Side-chain edits in a minibinder against the thiol-disulfide oxidoreductase YkuV

The surface covered by the binder on YkuV, a thiol-disulfide oxidoreductase from Bacillaceae, consisted of an exposed strand, its flanking loops and the face of a neighboring helix. The 65-residue minibinder laid its first strand along the target's strand and rested its first helix against the target's helix. All structures and binding effects described here were predicted by computation, and none was measured.

Target sequence: MQLRESIPDLSGATNWLHQEIRKEELEHGLPVLIHFWSVSCDSCKRNIPVLNSVMEAHKGKIQVIAVHMPRSEKDKDLKQVIQQAQKYNIVQPIAIDDQYSLAHSFSVRTVPAYFLFDGEGQLRYKQTSGSARLLKKRIERFVD

Starting binder sequence: DLTVDELLYKRTREAADIMDALKAAGELPPFDLTFPNKNSRGEVVARFKFRFRPSGLRAISREAN

Predicted structure:
């Protein structure tokens, strides 16, 4: 994805945990963070507690969606995804991307990946590195 | 392509298998699971939502096109 591109259609998800979100249901005027993770991605999981803290500090100022992108067929075990989401307190909507439809639309090849959209749904920041500190700084600058 | 009833049966069995496995692994916090069920053209033909609670599994929403 390139800067200023619109949020891709989310209808490609195989299923959803917690809540299904269509892009038309996103609140206009609020930023959107979409992050890609996998149960087999240790760096993704190390970053989630930092993301949870940032999201709690800015509750109501940003909309967050998680996308589970499997790195192998073993990662498609939905029971494992549910257990890991619970273990790491991933309580936002989780798109399950077993067919890589969302990964393709966002041009994601590896996890973790983070996409920050403004209140008009345009991409303003993307990060394909596992640095939670960089992501935290960018989110905080953007929502304030 | 499967009918809506065949899809509901399939997804209900999948949800029940998930419930059994998670119960065997320990306590289960509440969550919901939604299947948007697509045909071979990628169009959503039915949406099913299942509610997982320690008290049991429940289908709480069914939408068909």
């Amino acid at each position: 994805m390139q800067l200023r591109e619109s949020i891709p259609d989310l209808s490609g998800a195989t299923n959803w945990l917690h809540q299904e979100i269509r892009k038309e249901e996103l609140e206009h005027g609020l930023p959107v963070l979409i992050h890609f993770w996998s149960v087999s991605c240790d760096s993704c999981k190390r970053n989630i507690p930092v993301l949870n803290s940032v999201m709690e500090a800015h509750k109501g100022k940003i909309q967050v969606i998680a996308v589970h992108m499997p790195r192998s067929e073993k990662d498609k075990d939905l029971k494992q995804v549910i257990q890991q989401a619970q273990k790491y307190n991933i309580v936002q909507p989780i798109a399950i991307d077993d067919q890589y439809s969302l990964a393709h639309s966002f041009s994601v090849r590896t996890v973790p990946a983070y996409f920050l959209f403004d209140g008009e749904g345009q991409l303003r920041y993307k990060q394909t590195s596992g640095s939670a500190r960089l992501l935290k700084k960018r989110i905080e600058r953007f929502v304030d | 392509d499967l009918t809506v009833d065949e899809l509901l049966y399939k997804r209900t069995r999948e949800a029940a298998d998930i419930m059994d496995a998670l119960k065997a692994a320990g306590e289960l916090p509440p969550f919901d699971l939604t299947f948007p069920n697509k045909n071979s053209r990628g169009e959503v033909v039915a949406r099913f939502k299942f509610r997982f609670r320690p008290s049991g599994l429940r289908a709480i929403s069914r939408e068909a096109n």

Each step altered the best design so far, called the incumbent, and the resulting variant was compared with it. Edits always refer to the binder.

The first step was p.Asp32Asn: essentially no change in predicted binding. Binder Asp32, in the first strand, made a backbone-to-backbone hydrogen bond with target His18. Asparagine kept the bond and added packing against that histidine. A main-chain bond does not need a charged side chain, which may explain the tolerance. The starting design remained the incumbent.

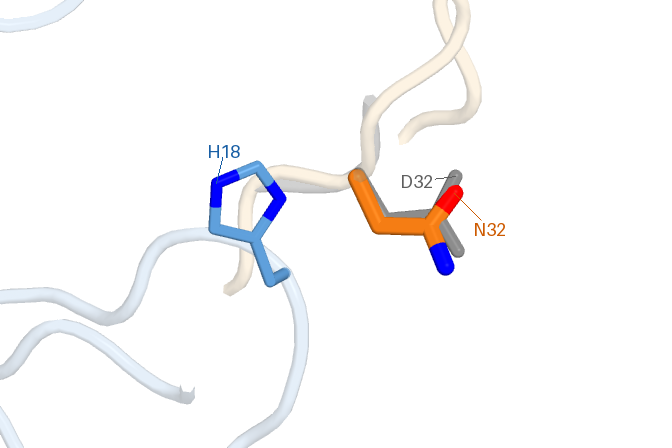
The edit p.Asp32Asn beside target His18, with the old side chain gray, the new one orange and the target residue blue. Dashes in these pictures mark polar contacts in a single prediction; the text goes by what most predictions agree on, which may be fewer bonds.

As a variant of the incumbent, p.Arg47Tyr was predicted to be a weaker binder. Arg47, in the binder's second strand, had formed a salt bridge with target Glu20, despite lying near the positive target Arg22. The variant could not be placed reliably on the target. Loss of the charge pair was a plausible cause, and arginine stayed.

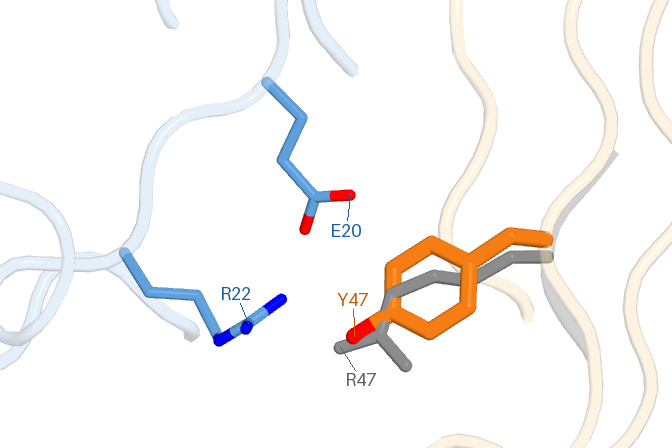
The edit p.Arg47Tyr with target Glu20 and Arg22.

When p.Leu33Asn was applied, modelled binding weakened greatly. Leu33 had reached from the binder's first strand to target Leu17 and Leu78, bridging the strand and helix of the site. No trustworthy pose emerged for the variant, which was discarded. A polar amide was probably a poor substitute between hydrophobic side chains.

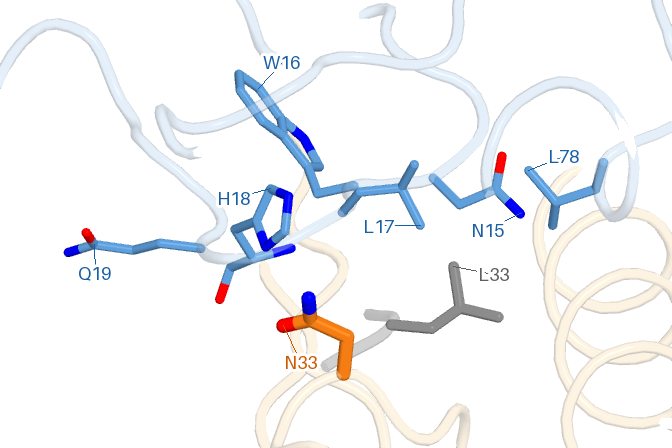
The p.Leu33Asn variant laid onto the earlier pose, with target residues including Leu17 and Leu78.

Probably, p.Leu22Gln + p.Thr34Lys left the binder holding the target far less tightly, according to the prediction. Binder Leu22, in the helix, had packed against target Ile82 and Gln83, while binder Thr34, in the first strand, paired with the backbone of target Trp16 and touched target Glu20. The variant's placement was uncertain, and neither edit could be blamed alone. Both were dropped.

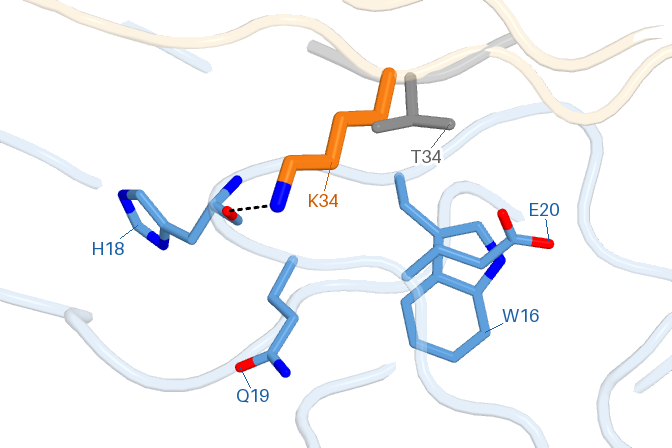
The edit p.Thr34Lys with target Trp16, His18, Gln19 and Glu20.

Taken as a pair, p.Leu22Lys + p.Arg47His appeared to disfavor predicted binding strongly. Lysine put a charge where leucine had met the hydrophobic target Ile82, and histidine, short and mostly neutral, was unlikely to preserve the salt bridge to target Glu20. Either could have contributed, but no dependable pose was available to inspect. The incumbent stood.

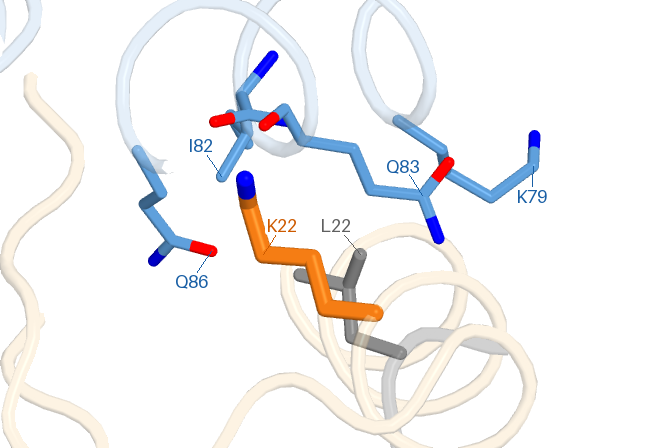
The edit p.Leu22Lys, with the variant laid onto the earlier pose, near target Lys79, Ile82, Gln83 and Gln86.

Next came p.Asp17Glu + p.Thr34Lys: a worse binder by computation. Asp17, in the binder's helix, had only grazed target Lys79, and glutamate preserved its charge. Suspicion therefore fell more on the loss of threonine, whose branched side chain suits a strand. This remained an inference, since the edits were not separated and the pose was unresolved. Neither was kept.

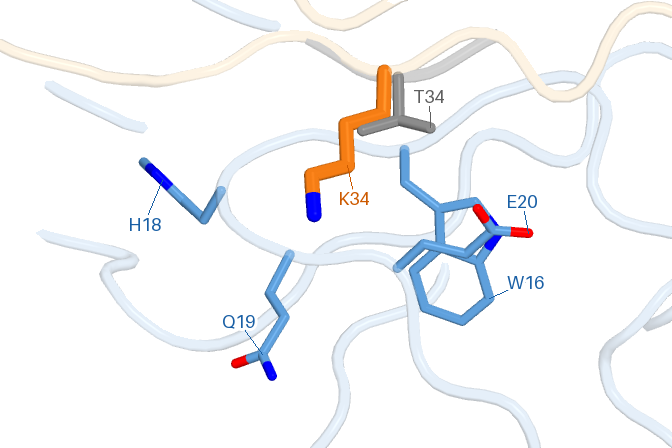
The edit p.Thr34Lys beside target Trp16, His18, Gln19 and Glu20.

As a variant of the incumbent, p.Phe31Glu was expected to be a much weaker binder. The ring of Phe31, in the binder's first strand, had lain against target Leu17 and Ile82. Burying a carboxylate there would cost it its water without supplying a countercharge, a likely reason that no convincing complex was found. Phenylalanine was retained.

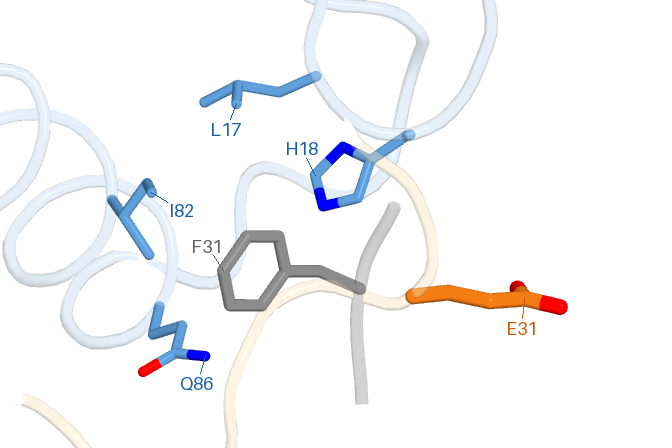
The edit p.Phe31Glu with target Leu17, His18, Ile82 and Gln86.

When p.Pro29Arg was applied, the predicted hold on the target strengthened greatly. Pro29, in the loop between the binder's helix and first strand, had simply rested on target Gln86. Arginine kept that packing, hydrogen-bonded to Gln86 through its own backbone, and also bonded to the backbone of Gln86. Proline has no backbone NH and restricts a loop's shape, so its removal may have mattered as much as the new side chain. This variant became the incumbent.

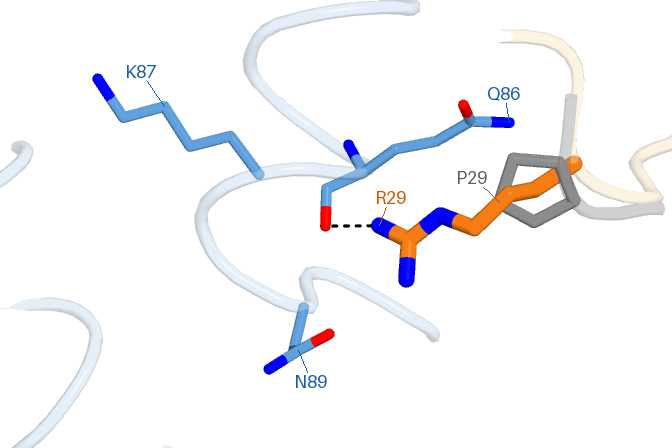
The edit p.Pro29Arg with target Gln86, Lys87 and Asn89.

In the model, p.Leu33Phe probably left the binder attached far less tightly. The incumbent's Leu33 touched target Asn15, Leu17 and Leu78. Phenylalanine reached only Leu17, and binder Phe31 lost its own contact with that residue. Hydrophobic character was apparently insufficient without the shape to fit, and the edit was rejected.

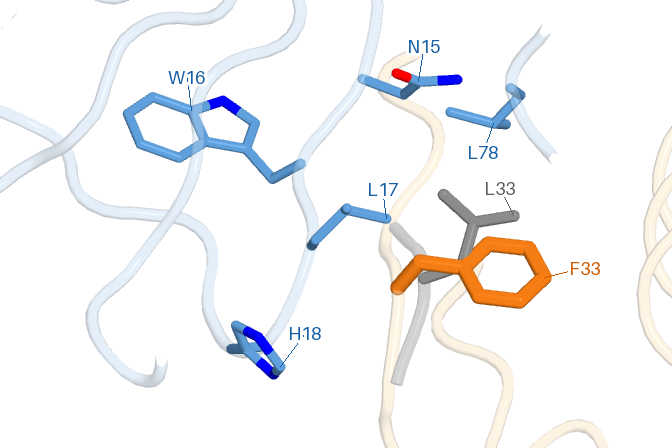
The edit p.Leu33Phe among target residues including Asn15, Leu17 and Leu78.

Taken on its own, p.Arg47Gln appeared to disfavor computed binding. Glutamine replaced the salt bridge to target Glu20 with a hydrogen bond and removed the like charge near target Arg22. Together with the tyrosine result, this suggested that the attraction to Glu20 outweighed the repulsion from Arg22. Arginine again stayed.

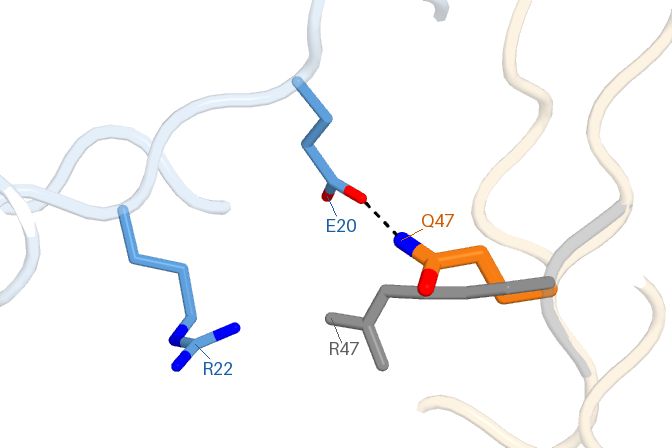
The edit p.Arg47Gln with target Glu20 and Arg22.

The following step was p.Ile18Trp + p.Arg29Lys: a far worse binder in the prediction. Ile18, in the binder's helix, had packed against target Leu78, and tryptophan touched both Leu78 and Lys79. Lysine reproduced arginine's interactions with target Gln86. The contacts thus did not explain the loss. The bulky indole may have fitted poorly, but its effect was not isolated, and both edits were set aside.

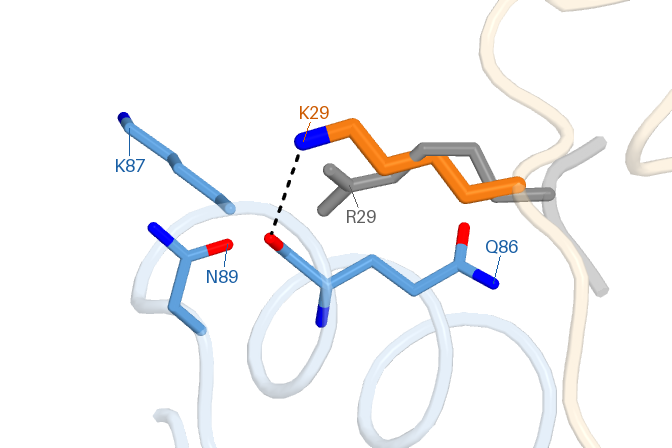
The edit p.Arg29Lys with target Gln86, Lys87 and Asn89.

As a variant of the incumbent, p.Ile18Leu + p.Lys38His was modelled as a stronger binder. Leucine, which branches farther from the backbone than isoleucine, extended the packing from target Leu78 to Lys79 and Ile82. His38, in the binder's first strand, kept lysine's hydrogen bond to the backbone of target Ser11. Elsewhere, target Arg22 gained packing from binder Arg47 and a salt bridge with Glu63 in the binder's third strand, while binder Leu22 lost target Gln83 and binder Leu33 lost target Leu17. A better fit between the helices was plausible, though neither edit could take sole credit. Both were carried forward.

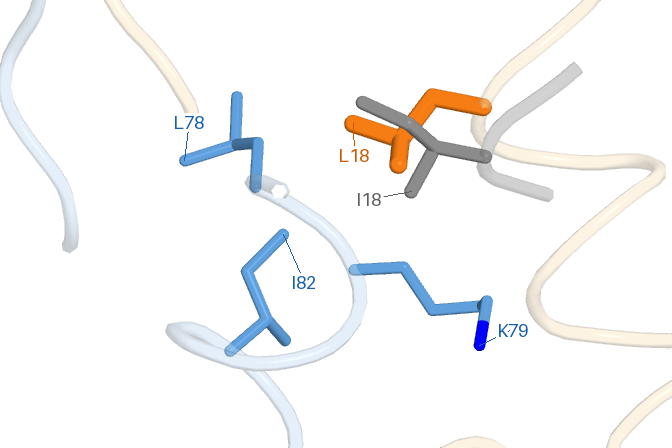
The edit p.Ile18Leu with target Leu78, Lys79 and Ile82.

When p.Leu22Trp + p.Phe31Trp was applied, binding was expected to weaken sharply. Binder position 22 exchanged target Lys79 and Ile82 for packing and a backbone hydrogen bond with Gln86. Binder position 31 kept target Ile82, lost Leu17 and gained His18, Ala85 and Gln86. Meanwhile, binder Arg29 lost all its interactions with Gln86. The large rings seemed to have displaced a useful loop contact, and the pair was discarded.

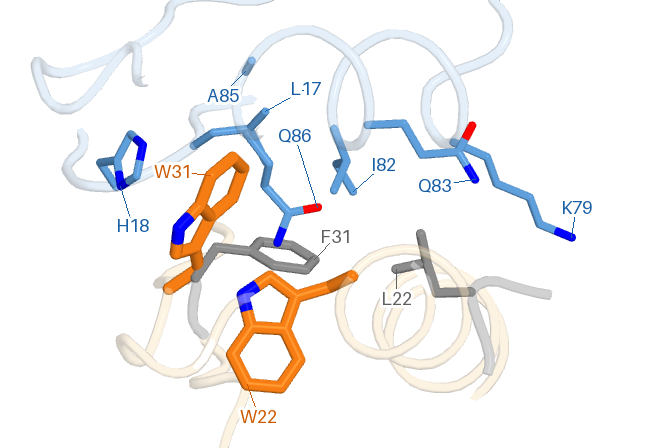
The edits p.Leu22Trp + p.Phe31Trp among target residues including Leu17, Lys79, Ile82 and Gln86.

Probably, p.Leu18Ala left the binder with a far looser predicted grip. Alanine still touched target Lys79 and Ile82 but no longer reached Leu78. Binder Leu22 lost target Lys79 and Ile82, and binder Phe31 lost target Leu17. Binder Arg11 gained packing against target Leu78, a hydrogen bond to the backbone of target Lys76 and a salt bridge with target Asp98, evidently without compensating. Leucine seemed to seat the whole helix, and it was kept.

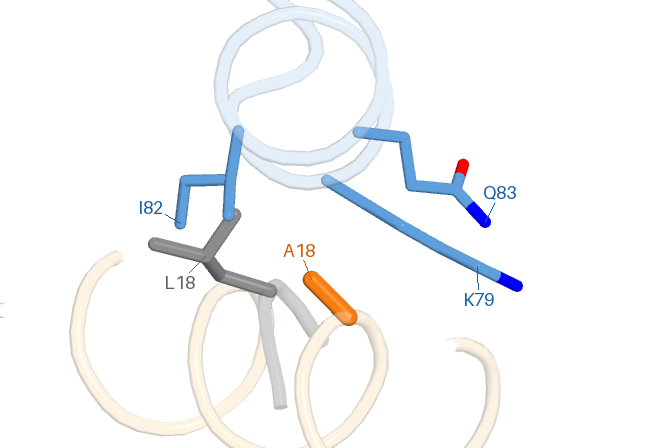
The edit p.Leu18Ala, with the old binder laid onto the new pose, near target Lys79, Ile82 and Gln83.

Taken together, p.Leu22Met + p.Leu33Phe appeared to disfavor modelled binding heavily. Methionine preserved the contacts with target Lys79 and Ile82. Phenylalanine traded target Asn15 and Leu78 for Leu17, which binder Phe31 again lost, although binder Pro36 gained target Asn15. The resemblance to p.Leu33Phe alone made phenylalanine the likelier cause and left methionine's effect unknown. Neither edit was adopted.

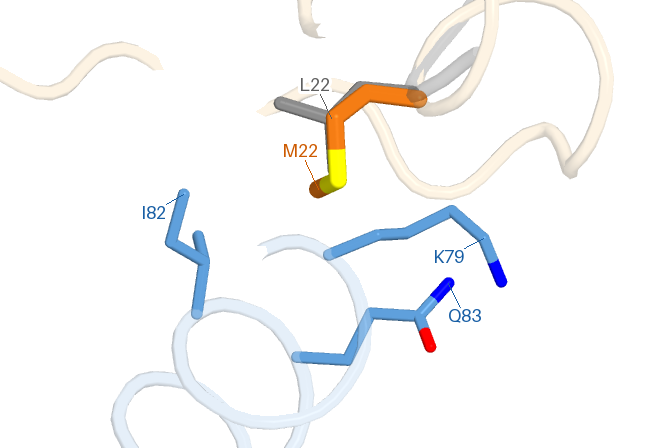
The edit p.Leu22Met with target Lys79, Ile82 and Gln83.

Then came p.Tyr9Ala: no appreciable change in computed binding. Neither tyrosine nor alanine at this position in the binder's helix made lasting contact with the target, which probably explained why removing a whole ring mattered so little. The incumbent kept its tyrosine.

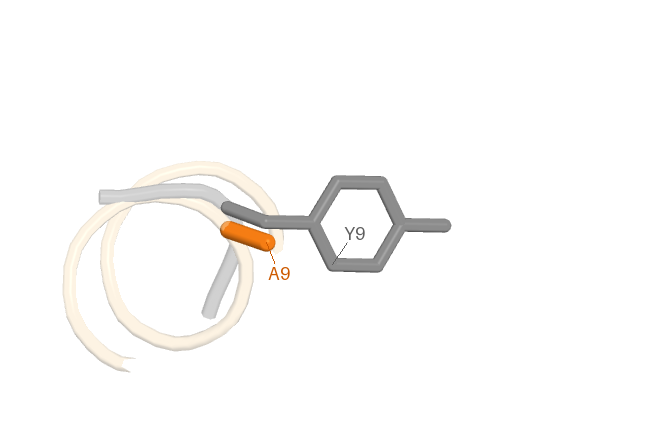
The edit p.Tyr9Ala, with no target residue near enough to be drawn.

As a variant of the incumbent, p.Pro36Val was predicted to bind more strongly. Pro36, in the binder's first strand, had packed against target Thr14. Valine did so too and added a backbone-to-backbone hydrogen bond with it. Binder Leu33 regained target Leu17, while binder Thr34 lost its packing against target Glu20. Valine favors strands and supplies the NH that proline lacks, so longer strand pairing was the likely benefit. The edit was kept.

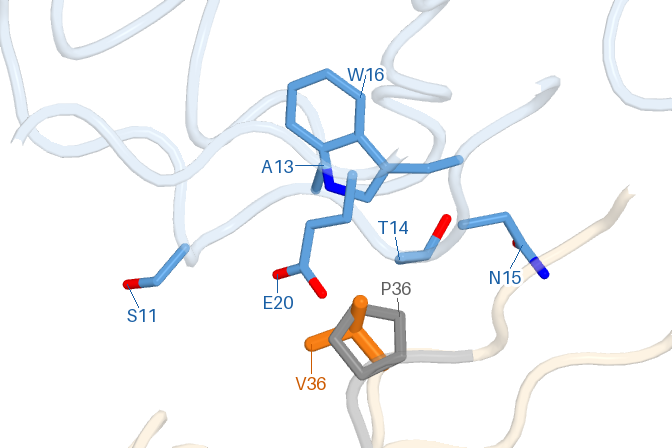
The edit p.Pro36Val among target residues including Ala13, Thr14 and Asn15.

The best design overall carried p.Ile18Leu + p.Pro29Arg + p.Pro36Val + p.Lys38His. It was predicted to bind far better than the start, and its interface was modelled with confidence.

Final binder sequence: DLTVDELLYKRTREAADLMDALKAAGELRPFDLTFVNHNSRGEVVARFKFRFRPSGLRAISREAN

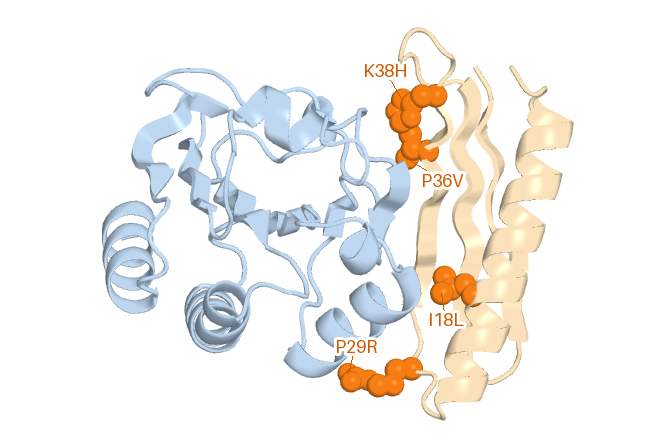
The whole final complex, with the target pale blue, the binder pale orange and side chains that differ from the start as orange spheres.

The predictions favored a binder with a closely fitted hydrophobic center. Binder Leu18, Leu22, Phe31 and Leu33 together covered target Leu17, Leu78, Lys79 and Ile82. The clearest things to avoid were alanine at binder position 18, a negative charge at 31, and either an amide or an aromatic ring at 33. Tryptophan at 18 or 31 and every replacement of Leu22 also fared badly, although they were tried only alongside other edits.

Around that center, the predictions favored an available backbone and complementary charges. Binder positions 32, 34 and 36 paired with target His18, Trp16 and Thr14, with aspartate or asparagine serving at 32 and the strand-forming threonine and valine at 34 and 36. Proline was best avoided at 36 and also at 29, where arginine engaged target Gln86. Histidine or lysine at binder position 38 could reach the backbone of target Ser11. Binder position 47 did best with a positive arginine facing target Glu20, while binder Glu63 offered a negative partner to the neighboring target Arg22.